A binder for this site on HPr, the phosphocarrier protein of the phosphotransferase system, faces two kinds of chemistry at once. The helices expose aliphatic side chains and a methionine, which offer little opportunity for hydrogen bonding, while a histidine, an arginine and glutamates nearby are costly to strip of water without a suitable partner. Here an antibody Fv is edited against that surface, each round starting from the running best. The structures, like every change in binding, come from computation and not from measurement.

The target sequence is: MVEQMVTIKNRAGIHARPAALLVQTASKFKSKIYIEKESDRINGKSIMGIITLGAGYDTNLKLIADGEDEQDALQALVHLFDSKFEED

The starting design is: VH: EVKLVESGEGLVKPGGSLKLSCAASGFTFSEYLMSWVRQTPEKRLDWVAYIVVNSGLKYYADTVKGRFTISRDNARNTLYLQMSSLKSEDTAMYYCTRVEVDVEGWYFDVWGTGTTVTVSS VL: DIVMTQSQKFMSTSVGDRVSVTCKASQNIYGFLAWYQQKSGQSPKVVIYSASSRYSGVPDRFTGSGSGTDFTLTISNVQSEDLAEYFCHQYYSKLFTFGGGTKLEIK

Numbering is sequential along each chain and follows no antibody scheme. Binder residues are marked VH or VL, and unmarked residues belong to HPr.

Round 1 makes the edit VL Y30R in CDR-L1, where the tyrosine lies against R17. With the arginine in place, the target is predicted to be engaged far worse than by the starting design. The variant has no reliably modelled pose, so its contacts are unknown, but a positive charge set beside R17 plausibly brings repulsion where an aromatic face had been.

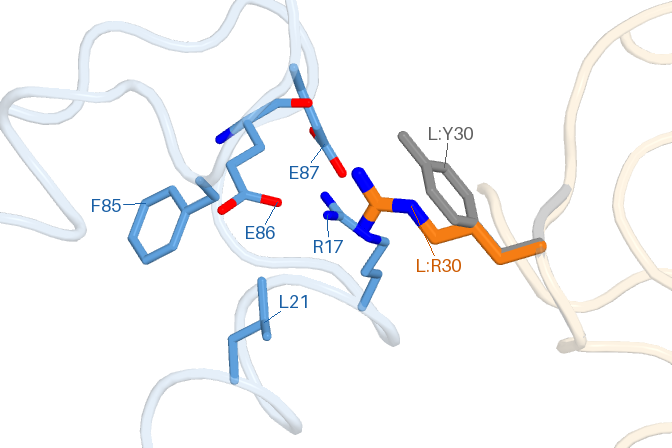
VL Y30R is overlaid on the earlier pose, with the old side chain gray, the new one orange, and target residues R17, L21, F85, E86 and E87 blue. Only one of the repeated predictions is pictured each time, with dashes for its possible hydrogen bonds; some don't hold up in repeat predictions, and the text doesn't count them.

Round 2 tests VL F32I, replacing a CDR-L1 ring that rests on A16 and R17. Applied to this binder, the edit is predicted to be strongly detrimental to binding. No dependable arrangement of the complex emerges. Since isoleucine is also hydrophobic, the loss suggests that the ring's flat shape or reach matters.

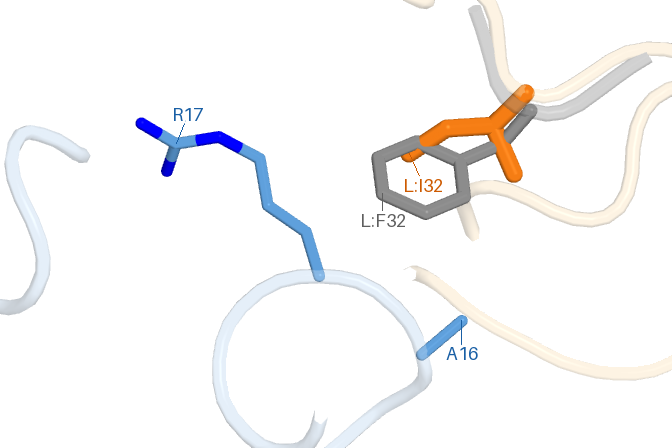
VL F32I is superimposed on the earlier pose beside target residues A16 and R17.

Round 3 introduces VL Y92H in CDR-L3. The tyrosine packs against H15 and R17, hydrogen-bonds to E87, and forms a backbone hydrogen bond with H15. The variant's modelled grip on the target loosens. Its placement is uncertain, although the shorter histidine may be unable to reach E87.

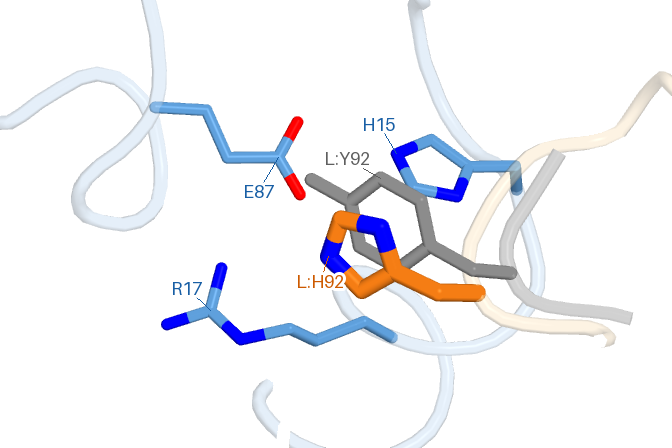
VL Y92H is shown with target residues H15, R17 and E87.

Round 4 combines VH L33F + VL Y92L, altering a CDR-H1 leucine that contacts M48 and the same tyrosine beside H15, R17 and E87. With both in place, predicted engagement is far poorer than for the running best. The new contacts cannot be assigned. Leucine lacks the tyrosine's ring and hydroxyl, and phenylalanine may crowd M48, but these effects are not separated.

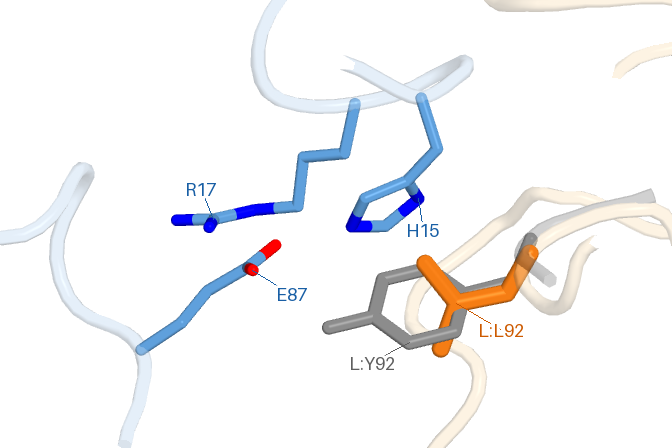
VL Y92L is laid onto the earlier pose near target residues H15, R17 and E87.

Round 5 returns to the CDR-L1 tyrosine against R17 with VL Y30Q. This edit is predicted to be highly detrimental to binding, and it yields no trustworthy pose. Glutamine is neutral, so repulsion cannot explain both substitutions here. Loss of the aromatic surface against R17 is the likelier common cause.

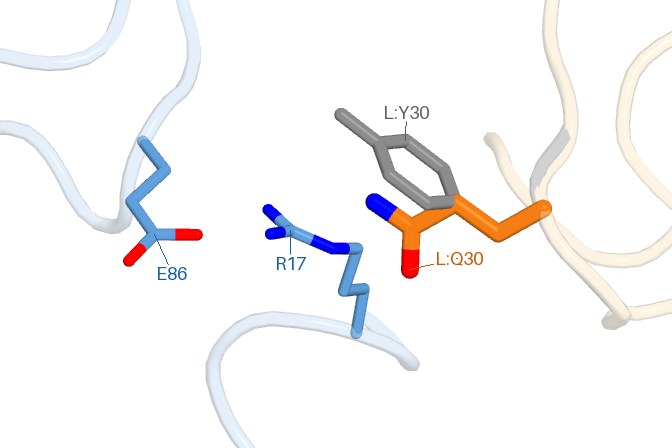
VL Y30Q is overlaid on the earlier pose with target residues R17 and E86.

Round 6 pairs VH L57K + VL Y91D. The CDR-H2 leucine sits on G54, while the CDR-L3 tyrosine only grazes A16. The computed grip loosens greatly, and the binding geometry is unresolved. Both edits bring charge toward nonpolar parts of the target, so either could incur an uncompensated cost of desolvation.

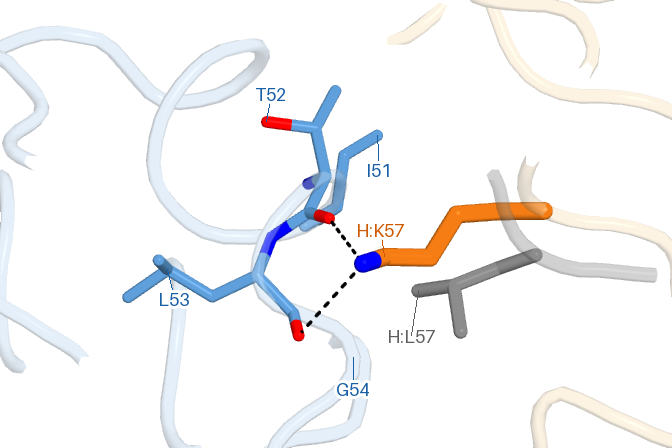
VH L57K is shown with target residues I51, T52, L53 and G54.

Round 7 makes VH V101N in CDR-H3, where valine nestles against I47 and M48. With asparagine in place, the target is expected to be engaged far worse than by the running best. Although no firm pose is available, a polar amide probably suits these hydrophobic side chains poorly, since they cannot replace its hydrogen bonds to water.

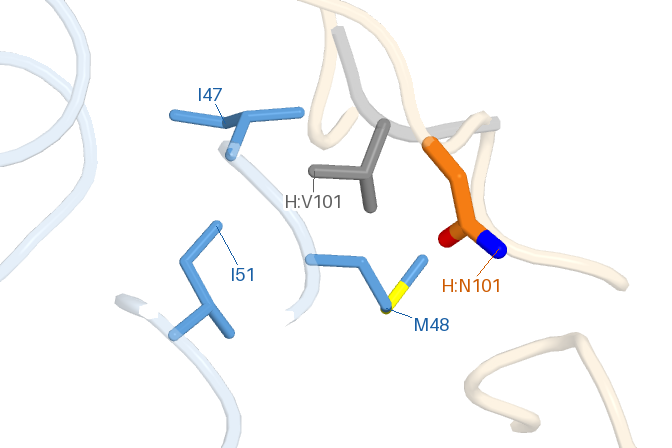
VH V101N is superimposed on the earlier pose beside target residues I47, M48 and I51.

Round 8 applies VH L33V + VH V103W, shortening the leucine on M48 and enlarging the CDR-H3 valine on V23. The pair is predicted to be severely detrimental to binding. The complex cannot be modelled with confidence, and either a gap near M48 or excess bulk against the helix bearing V23 could be responsible.

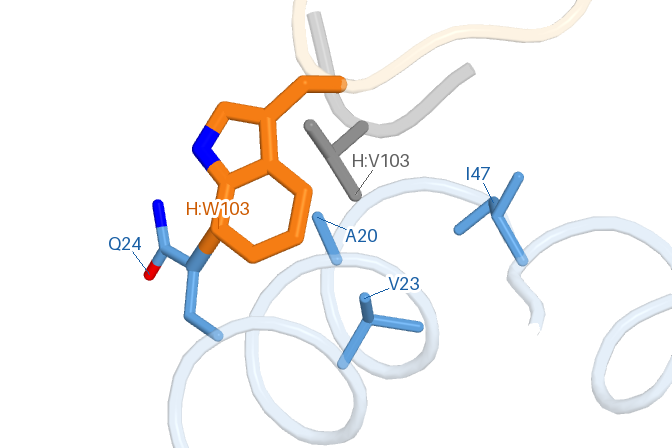
VH V103W appears with target residues A20, V23, Q24 and I47.

Round 9 joins VH V101I + VL Y30H + VL Y91D. The original residues respectively pack against I47 and M48, lie on R17, and brush A16. The variant's predicted grip loosens. Without a settled pose, contacts cannot explain the result or apportion it among the edits.

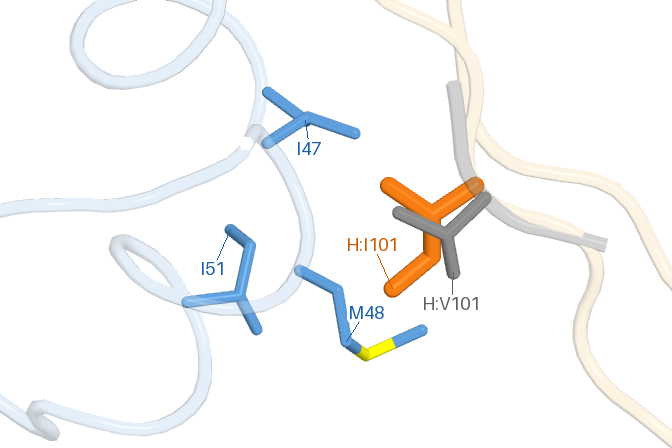
VH V101I is shown with target residues I47, M48 and I51.

Round 10 tests VH N54H + VH L57S + VL F32I. The asparagine lightly touches T52, the leucine covers G54, and the phenylalanine meets A16 and R17. With these edits in place, modelled engagement is far worse, and the binder's position is uncertain. VL F32I causes a large predicted loss alone, so little can be inferred about its companions.

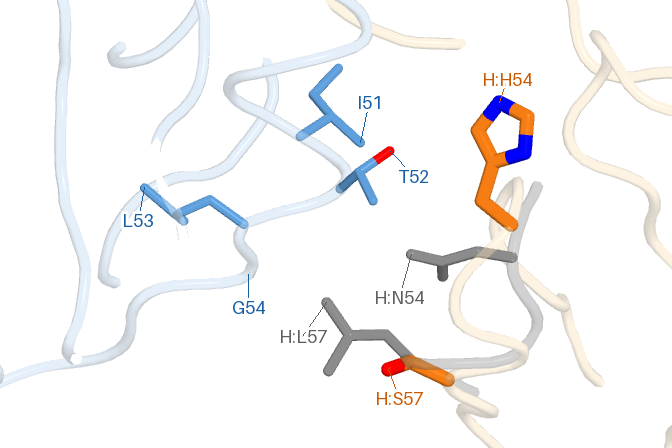
VH L57S and VH N54H are laid onto the earlier pose near target residues I51, T52, L53 and G54.

Round 11 makes VH V52S at a CDR-H2 valine in only marginal contact with T52. Applied alone, it is predicted to be very detrimental to binding, and no credible pose results. So slight a contact hardly explains the loss. The valine may instead support the loop or help exclude water from the interface.

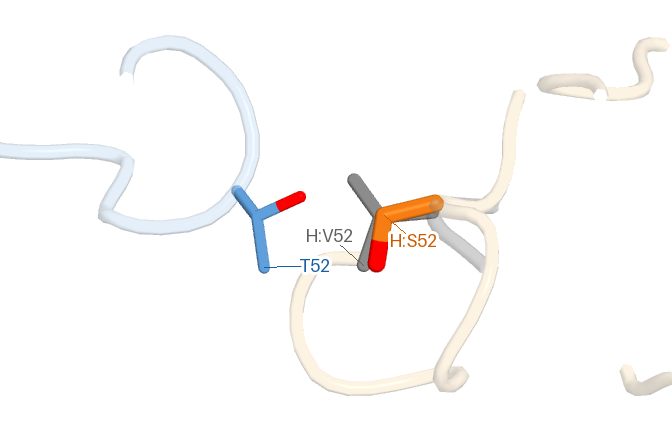
VH V52S is shown beside target residue T52.

Round 12 combines VH V53I + VL K94N. The CDR-H2 valine skims M48 and T52, and the CDR-L3 lysine lies against H15. The predicted grip tightens, and both edits pass into the running best. VH I53 now packs against M48 and T52, while VL N94 keeps the H15 contact. Elsewhere, VH V52 settles onto T52 and VH V103 gains Q24. The larger aliphatic group may fill spare space, and removing a charge beside H15 may help, but neither edit is isolated.

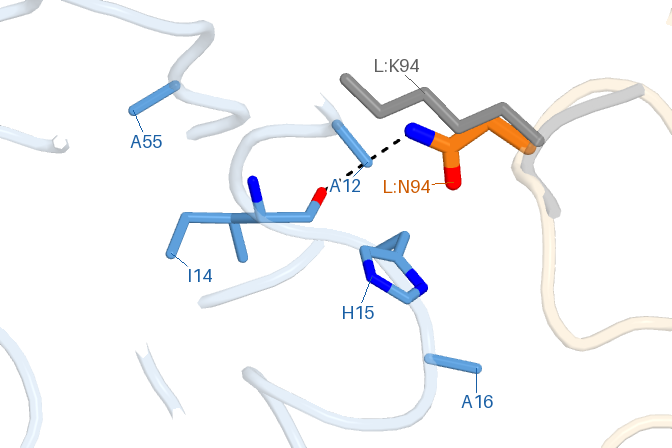
VL K94N appears with target residues A12, I14, H15, A16 and A55.

Round 13 introduces VL F96W at a CDR-L3 position with no persistent target contact. With tryptophan in place, the target is predicted to be engaged far better than by the running best, and the edit is carried forward. The new ring makes no lasting contact either, so direct packing does not explain the gain. It may brace neighbouring loops or the junction of VH and VL.

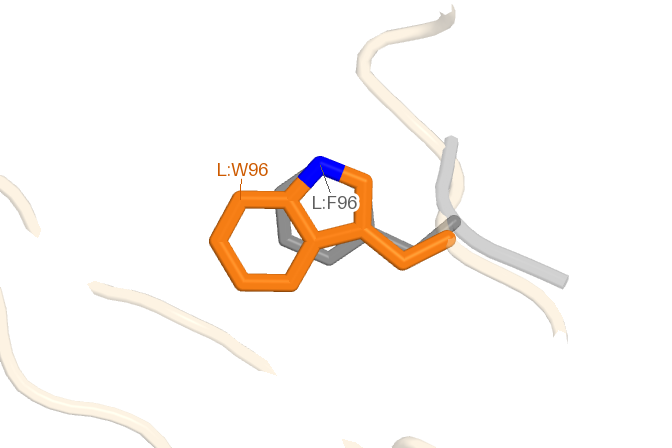
VL F96W is shown with no target residue close enough to be drawn.

Round 14 applies VH L33W + VL Y92S + VL N94Y. The leucine now only brushes M48 and I51, the tyrosine retains its contacts with H15, R17 and E87, and the asparagine rests on H15. The combination is predicted to be strongly detrimental, and its interface remains undefined. Losing the VL Y92 ring fits the earlier results there, though the bulky replacements at the other positions could also interfere.

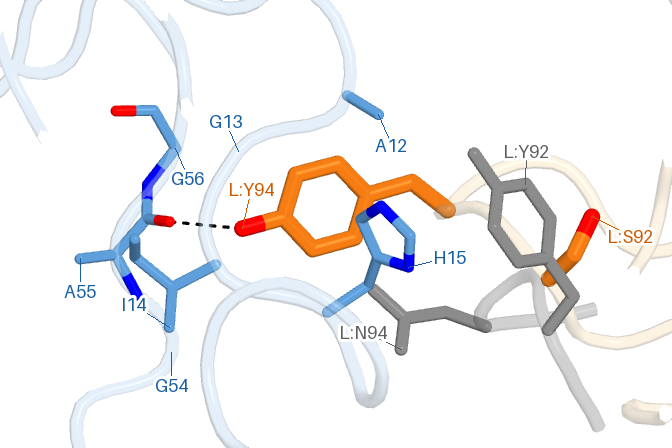
VL Y92S and VL N94Y are shown with target residues including I14, H15, G54 and A55.

Round 15 brings together VH N54P + VH S55G + VL Y30W. In CDR-H2, the asparagine grazes T52 and the serine has no stable target contact, while the VL tyrosine lies on R17. The modelled grip tightens, and all three edits are retained. VL W30 still packs against R17, neither VH P54 nor VH G55 touches the target consistently, and VH V52 gains I51. A broader ring may favor a cation–π interaction with the arginine, or proline and glycine may reshape the turn. The credit cannot be divided.

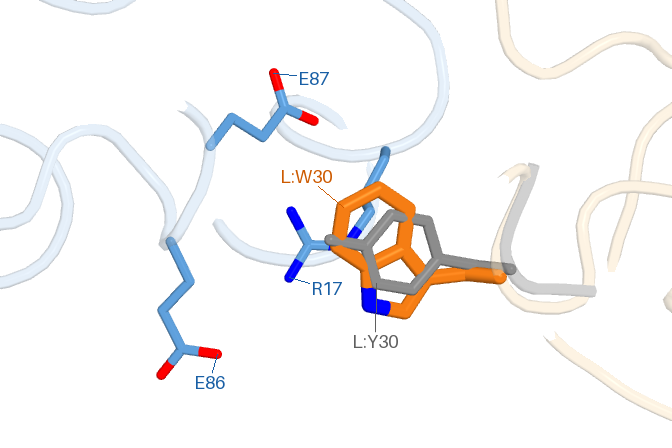
VL Y30W appears with target residues R17, E86 and E87.

Round 16 tests VL Y92H + VL N94H. The tyrosine still engages H15, R17 and E87, whereas the asparagine now scarcely reaches H15. With both histidines in place, computed engagement is worse than for the running best. VL H92 preserves the packing against H15 and R17 and the backbone hydrogen bond, and VL H94 packs against H15, but the hydrogen bond to E87 disappears. Together with round 3, this suggests a contribution from the tyrosine hydroxyl.

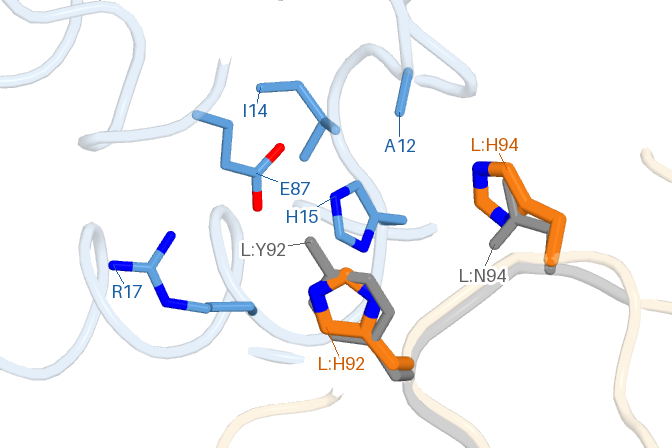
VL Y92H and VL N94H are shown with target residues A12, I14, H15, R17 and E87.

Round 17 makes VH L57D + VL S93E + VL N94D, replacing the leucine on G54 and two CDR-L3 residues at the fringe of H15. These edits are predicted to be heavily detrimental to binding, and no pose can be trusted. Desolvating a carboxylate against glycine would be costly, and the adjacent VL acids may repel each other.

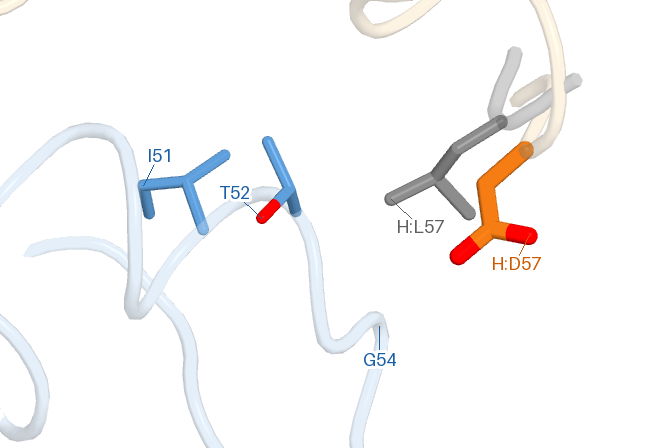
VH L57D is shown with target residues I51, T52 and G54.

Round 18 pairs VH V52M + VL S93Q. The valine packs against I51 and T52, and the serine just reaches H15. The variant's predicted grip loosens, so neither edit is kept. VH M52 retains I51 but loses T52, while VL Q93 gains packing against H15. A compact, branched side chain may fit the helix better than methionine, although the glutamine could share responsibility.

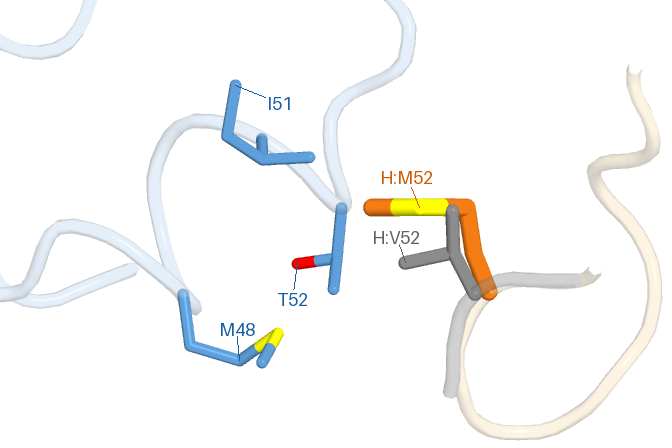
VH V52M appears with target residues M48, I51 and T52.

The overall best is the design from round 15, carrying VH V53I + VH N54P + VH S55G + VL Y30W + VL K94N + VL F96W. It is predicted to bind far better than the starting design, and its interface is modelled with confidence.

Its sequence is: VH: EVKLVESGEGLVKPGGSLKLSCAASGFTFSEYLMSWVRQTPEKRLDWVAYIVIPGGLKYYADTVKGRFTISRDNARNTLYLQMSSLKSEDTAMYYCTRVEVDVEGWYFDVWGTGTTVTVSS VL: DIVMTQSQKFMSTSVGDRVSVTCKASQNIWGFLAWYQQKSGQSPKVVIYSASSRYSGVPDRFTGSGSGTDFTLTISNVQSEDLAEYFCHQYYSNLWTFGGGTKLEIK

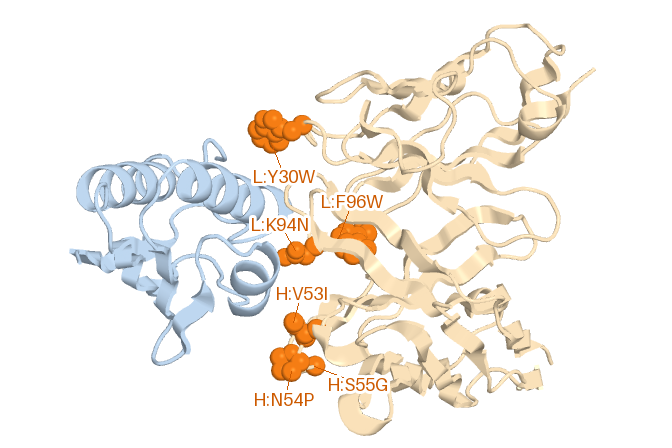
The final complex shows the target in pale blue and the binder in pale orange, with side chains that differ from the start as orange spheres.

For this target, the predictions favor aromatic side chains from VL around H15 and R17. VL 30 suits tyrosine or tryptophan against R17, VL F32 covers A16 and R17, and VL Y92 combines packing with hydrogen bonds to H15 and E87. Along the helices they favor hydrophobic, mostly aliphatic side chains from VH: VH V52 on I51 and T52, VH I53 on M48, VH V101 on I47 and M48, and VH V103 on A20, V23 and Q24. VH L57 covers the loop residue G54, and VH W106, which is never varied, spans A16 and I51. Away from direct contact, tryptophan at VL 96 gives the only predicted gain traceable to a single edit.

The predictions disfavor removing the rings around R17 and placing polar residues at VH 52 or VH 101. Less certainly, because the evidence comes from combined edits, they also disfavor charge at VH 57, acidic residues in CDR-L3, and large aromatics at VH 33 or VH 103.